Minibinder design against a Chloroflexota transcriptional repressor

A proline, followed by a glycine in a surface loop, was the most distinctive residue of this site on a transcriptional repressor from Chloroflexota. Nearby lay a second loop bearing an arginine and a threonine, and helices with both charged and nonpolar side chains.

Target sequence: MLYYAKLCKYKDLHMSCGERLAHELRKNGYRVTAQRTILLETIAHLGGHLSVQDIYQAAQQRLPGLNLATVYRTIDSLRDADLIDGYALGSEPMQFALRDREHPHGHLVCRNCGVVDDLDLSLVKSFAGDVRSAAGFHIDGSHLTLQGLCSACASDRSARSTGKA

Starting binder, 69 residues: GLKEQFKNFLEEVKKYGGDELEDDIEDFKENLKNYIENNKDKPKEEIEKGIEKAMKLFLEYIKEYAKQQ

The structures and all effects on binding came from a prediction model, so they are presumably sensible estimates, but none was measured.

At the start, helix 2 of the binder ran from the target's Arg31 and Thr33, past Gln35, to the Pro64 and Gly65 loop, while helix 3 reached target Ile38 and Arg26. Each trial altered the parent sequence, meaning the best design up to that point, and was compared with it. Replacements always refer to the binder.

Trial 1. Tyrosine in place of Glu20 came out far ahead in the prediction. The glutamate, in helix 2, had only grazed target Arg31, whereas the ring lay against target Arg31, Val32 and Thr33. The binder shifted, giving up a salt bridge from its Glu30 to target Arg73 and bringing its Ala54 and Leu57 against target Pro64 and Arg62. Both the broad aromatic surface and the new placement may have helped. Tyr20 was carried forward.

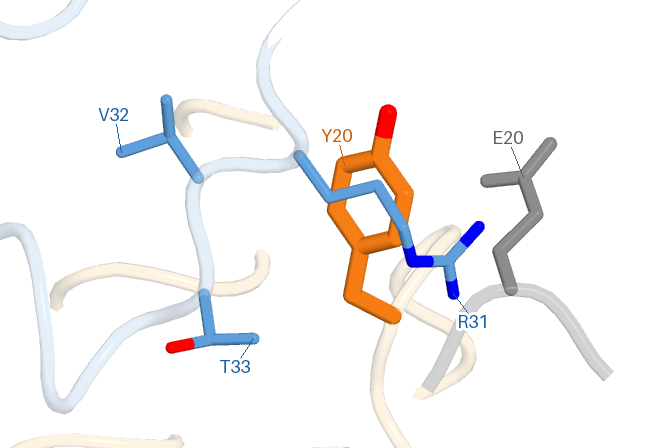
Tyrosine in place of Glu20 beside target Arg31, Val32 and Thr33, with the old side chain gray, the new one orange and target residues blue. Throughout, dashed lines are the polar contacts of just the one model drawn; the description keeps to bonds found in a majority of the models.

Trial 2. With aspartate in place of Asn31, asparagine in place of Tyr35 and valine in place of Ala54, the binder was predicted to bind far worse. All three original residues had been near the target's Pro64 and Gly65 loop, and Asn31 had also hydrogen-bonded to target Gln35. The variant could not be placed reliably, and no single replacement could be blamed.

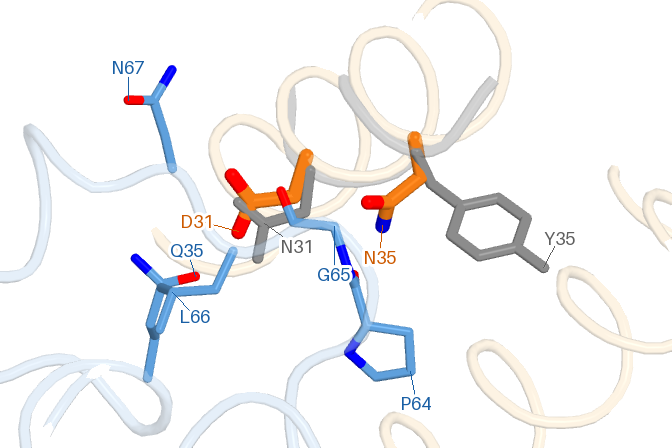
Aspartate in place of Asn31 and asparagine in place of Tyr35, overlaid on the parent's pose near target Gln35, Pro64 and Gly65.

Trial 3. Phenylalanine in place of Asn31 had a strongly negative predicted effect. The helix 2 asparagine had rested on target Gly65 and hydrogen-bonded to target Gln35, a bond the ring could not make. That loss may have mattered in this parent, but the variant's position was too uncertain to tell.

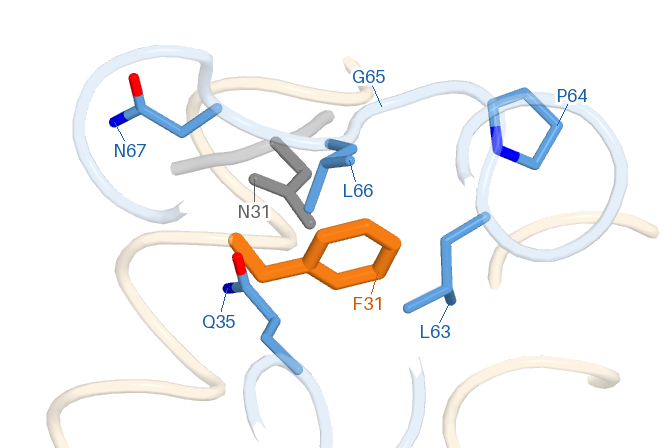
Phenylalanine in place of Asn31, with target Gln35 and the loop from Leu63 to Asn67.

Trial 4. Phenylalanine in place of Asn31, histidine in place of Tyr61 and methionine in place of Gln68 together came out far behind in the prediction. The binder moved, Phe31 found no consistent partner, and Tyr20 left its target loop. In helix 3, Tyr61 had covered target Ala34, Ile38 and Leu63; histidine kept only Leu63 and added a hydrogen bond to the Pro64 backbone. Met68 reached target Ile38 and Glu41, but the combination did not rescue Phe31.

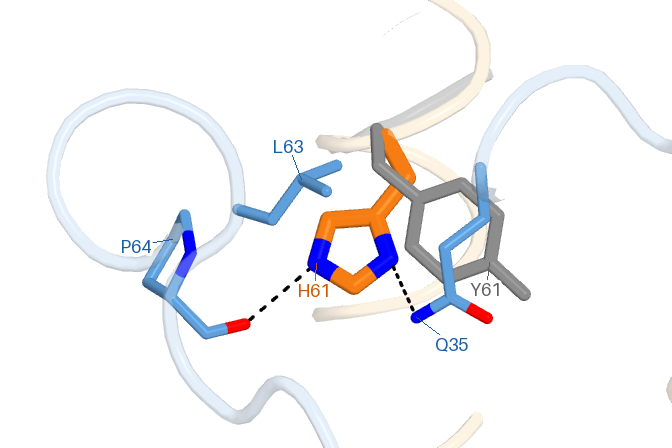
Histidine in place of Tyr61 near target Gln35, Leu63 and Pro64, with the old binder overlaid on the new pose.

Trial 5. Histidine in place of Tyr35 was predicted to bind much worse. The helix 2 tyrosine had only brushed target Pro64 and Gly65, yet the variant had no dependable placement. A smaller, more polar ring may have suited this nonpolar patch poorly, though so light a contact hardly explained the size of the effect.

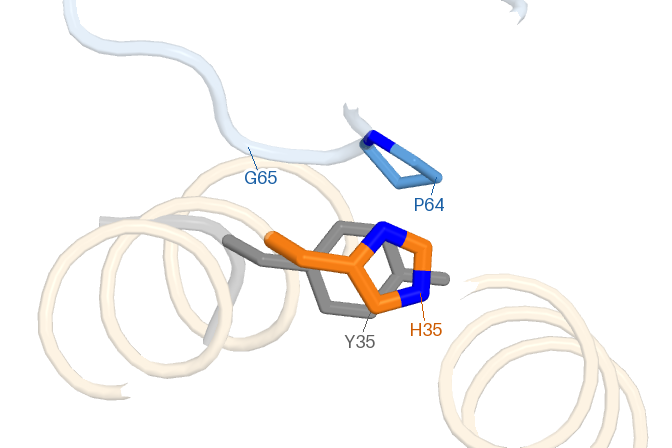
Histidine in place of Tyr35 beside target Pro64 and Gly65.

Trial 6. For aspartate in place of Asn34, the predicted effect was strongly negative. The asparagine, in helix 2, had lain against target Gly65 and hydrogen-bonded to its backbone, and the model could not settle on a position for the variant. Aspartate has nearly the same shape but lacks the amide NH2, so it probably offered a repelling charge where a backbone carbonyl needed a donor.

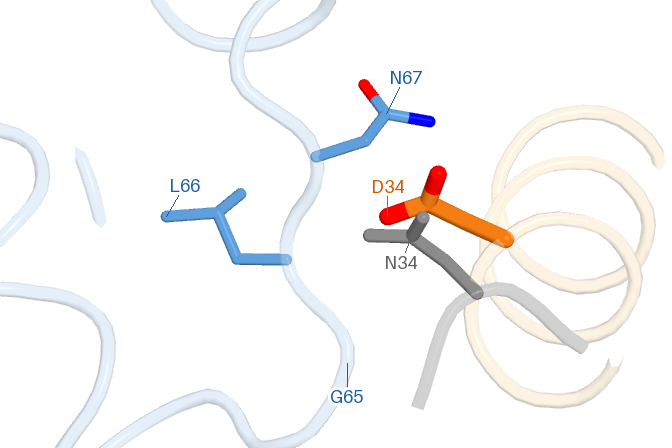
Aspartate in place of Asn34 beside target Gly65, Leu66 and Asn67.

Trial 7. Histidine in place of Tyr65 left the prediction about level, and the parent sequence stayed. The helix 3 tyrosine had touched target Ala34, Thr37, Ile38 and Glu41, with a hydrogen bond to the last. Histidine merely skimmed target Glu19 and Glu41, and binder Tyr20 lost touch with target Thr33. The tyrosine's many contacts apparently contributed little overall.

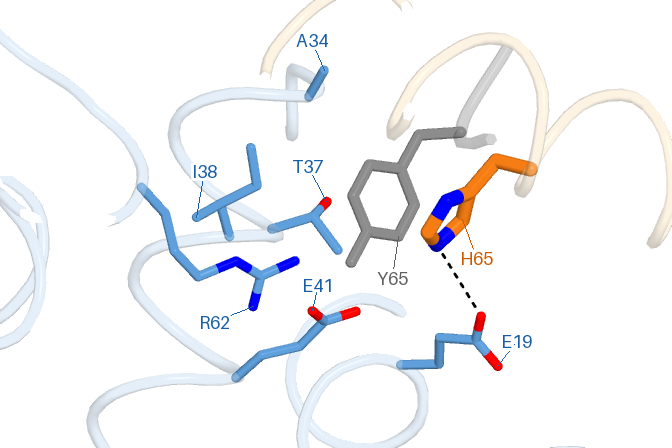
Histidine in place of Tyr65, with target Glu19, Ala34, Thr37, Ile38 and Glu41.

Trial 8. Tyrosine in place of Ala54 came out behind in the prediction. The helix 3 alanine had sat against target Pro64, and the ring extended this contact to Leu63. Hydrogen bonds appeared from binder Asn34 to the target Leu66 backbone and from binder Tyr65 to target Arg26, but Tyr20 drew away from target Val32 and Thr33. The added bulk may have disturbed how the binder sat.

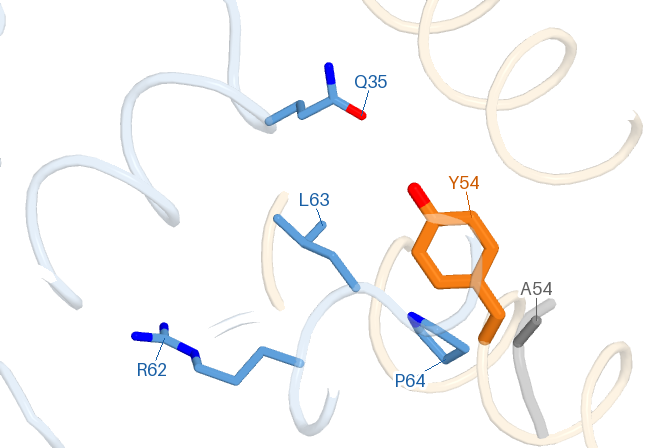
Tyrosine in place of Ala54 near target Arg62, Leu63 and Pro64.

Trial 9. With arginine in place of Tyr65, the design was predicted to bind better. It exchanged the tyrosine's broad contact and hydrogen bond for glancing touches on target Glu19 and Ala34, so the contacts did not explain the gain. A positive charge near target Glu19 and Glu41 might have been favorable, although no salt bridge was seen. Arg65 joined the parent sequence.

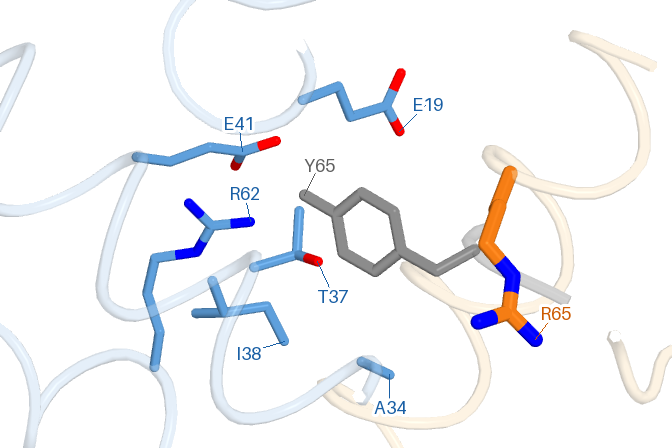
Arginine in place of Tyr65, with target Glu19, Ala34, Thr37, Ile38 and Glu41.

Trial 10. Phenylalanine in place of Tyr35 made no appreciable difference to the prediction and was not adopted. In this parent the tyrosine rested fully against target Pro64 and Gly65, and phenylalanine did likewise. Taken with trial 5, this suggested that the hydrophobic ring mattered and the hydroxyl did not.

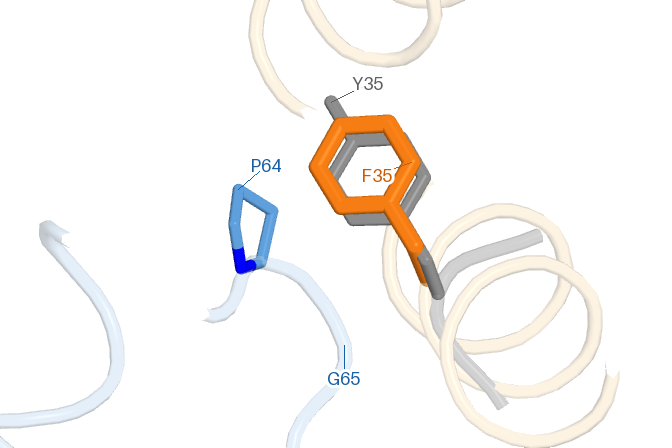
Phenylalanine in place of Tyr35 beside target Pro64 and Gly65.

Trial 11. Phenylalanine in place of both Asn31 and Tyr35, with glutamate in place of Gln68, was predicted to bind about as well as the parent, which was retained. Phe31 gave up the hydrogen bond to target Gln35 but spread over target Leu63, Pro64 and Gly65. Phe35 kept only Pro64, binder Ala54 and Phe58 lost contacts, and Glu68 moved closer to target Glu19, a like charge. Unlike in trials 3 and 4, Phe31 was tolerated, perhaps because of Arg65 or the accompanying replacements.

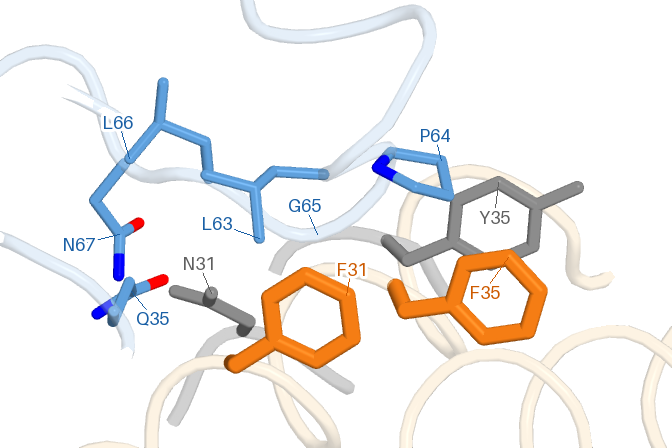
Phenylalanine in place of Asn31 and Tyr35, with target Gln35, Leu63, Pro64 and Gly65.

Trial 12. The predicted effect of glutamine in place of Glu30 was neutral, and the glutamate stayed. This helix 2 residue had lost its salt bridge in trial 1, and neither side chain now touched the target consistently, which probably made the charge unimportant.

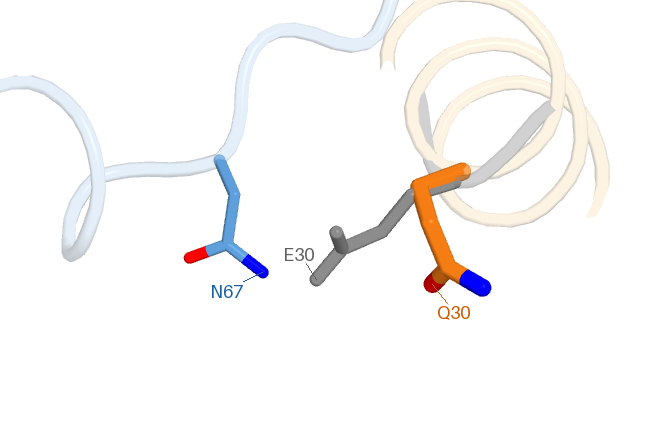
Glutamine in place of Glu30, with target Asn67.

Trial 13. Threonine in place of Asp27 came out far behind in the prediction. Both residues lay against target Gln35 from helix 2, but only aspartate hydrogen-bonded to target Thr33. Binder Asp24 picked up contacts with Thr33 and Gln35 without making up the loss. The carboxylate likely had the reach and acceptor geometry that a short, branched side chain lacked.

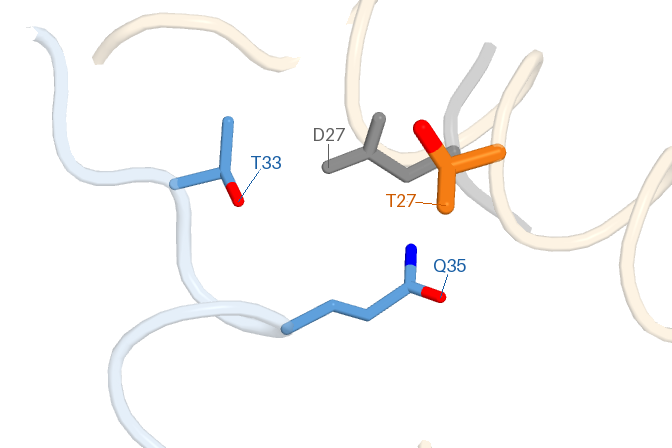
Threonine in place of Asp27 beside target Thr33 and Gln35.

Trial 14. Phenylalanine in place of Ala54 was predicted to bind worse. The ring touched target Pro64 just as alanine had, while binder Tyr35 lost target Gly65 and binder Leu57 lost target Arg62. As in trial 8, a large residue here seemed to push other parts of the binder off the target.

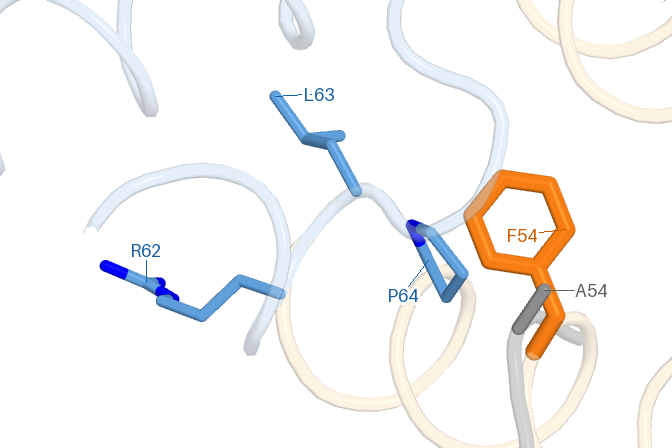
Phenylalanine in place of Ala54 near target Arg62, Leu63 and Pro64.

Trial 15. Glutamine in place of Phe58 had a negative predicted effect. The helix 3 ring had pressed against target Ala34, whereas glutamine made only faint contact with target Ala34 and Ile38. A flexible polar side chain was presumably a poorer cover for this hydrophobic surface.

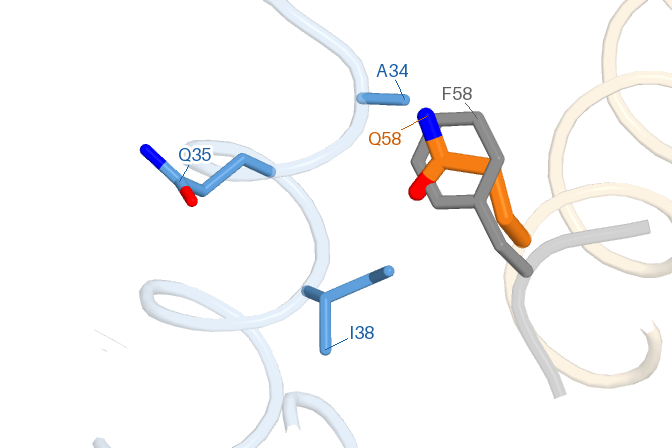
Glutamine in place of Phe58 near target Ala34, Gln35 and Ile38.

Trial 16. Serine in place of Asp23, phenylalanine in place of Asp24 and histidine in place of Tyr61 were together predicted to bind far worse. In the parent, Asp23 had formed a salt bridge with target Arg31, Asp24 had hydrogen-bonded to the target Ala34 backbone, and Tyr61 had covered target Ala34, Thr37 and Ile38. The variant had no trustworthy placement, and the three effects could not be separated.

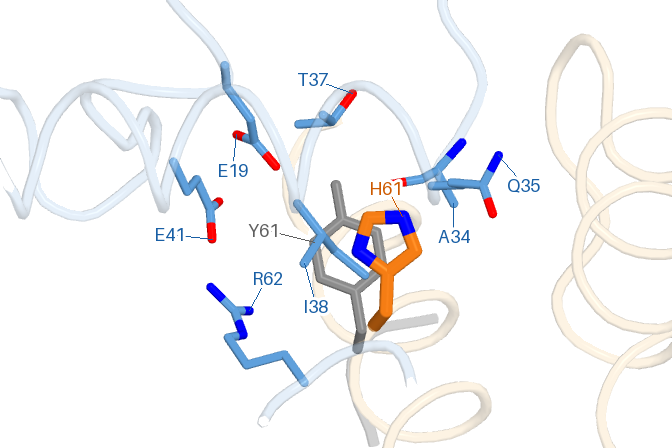
Histidine in place of Tyr61, overlaid on the parent's pose near target Ala34, Thr37 and Ile38.

Trial 17. Glutamate in place of Tyr20, phenylalanine in place of Asn31 and lysine in place of Glu60 came out ahead in the prediction, and all three were carried forward. The restored Glu20 kept the tyrosine's contact with target Arg31, lost Val32 and formed a salt bridge with target Arg26. Phe31 again covered target Leu63, Pro64 and Gly65, while binder Asp27 took over hydrogen bonding to target Gln35. Binder Tyr35, Ala54 and Phe58 each lost a contact, and position 60 had no regular partner before or after. No one replacement could be credited, but the tyrosine that helped in trial 1 had become dispensable.

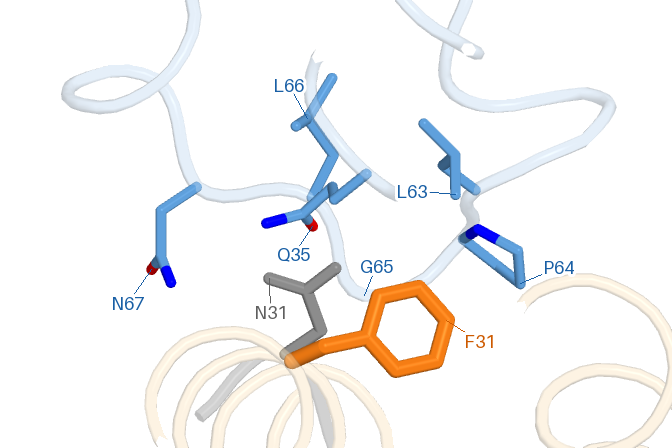
Phenylalanine in place of Asn31, with target Gln35, Leu63, Pro64 and Gly65.

Trial 18. With lysine in place of Leu21, predicted binding was essentially unchanged, and the leucine stayed. Neither residue at this helix 2 position made lasting contact with the target, which fitted the lack of effect.

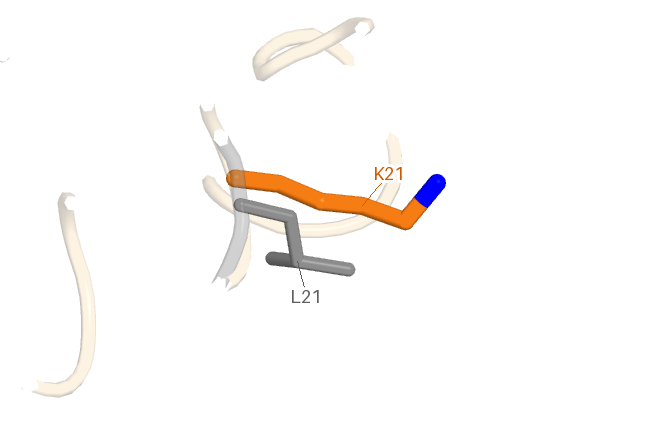
Lysine in place of Leu21, with no target residue close enough to be drawn.

The best design was that of trial 17, which differed from the start only by Phe31, Lys60 and Arg65. It was predicted to bind far better than the starting binder, with a confidently modelled interface.

Final sequence: GLKEQFKNFLEEVKKYGGDELEDDIEDFKEFLKNYIENNKDKPKEEIEKGIEKAMKLFLKYIKERAKQQ

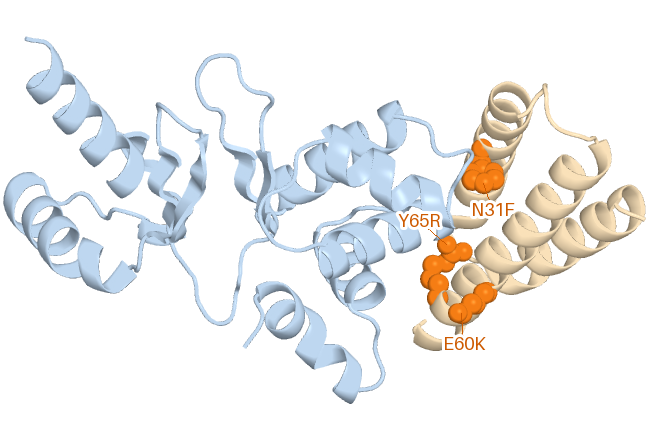
The final complex, with the target pale blue, the binder pale orange and side chains that differ from the start as orange spheres.

Along binder helix 2, the predictions favored acidic residues followed by an amide and hydrophobic rings. Glu20 and Asp23 paired with target Arg26 and Arg31, Asp24 bonded to the target Ala34 backbone, and Asp27 bonded to target Thr33 and Gln35; of these aspartates, only Asp27 was tested alone. Position 20 also accepted tyrosine. The target's Pro64 loop called for a donor, Asn34, toward its backbone, and tyrosine or phenylalanine at binder position 35. Phe31 suited that loop only in variants that also had Arg65 and other replacements.

On binder helix 3, the predictions favored a small residue at 54, phenylalanine at 58 and arginine at 65, even though Arg65 ended up close to the like charge of target Arg26. Binder Leu57 and Tyr61 covered target Ile38, with Tyr61 also hydrogen-bonding to target Glu41 and Arg62. Both variants with histidine at 61 fared badly, though each carried other replacements. The choices predicted to weaken binding on their own, and so to avoid, were threonine at 27, aspartate at 34, histidine at 35, aromatic rings at 54, glutamine at 58, and phenylalanine at 31 in the earlier Tyr65 parent. Binder positions 21 and 30 appeared indifferent to the replacements tried.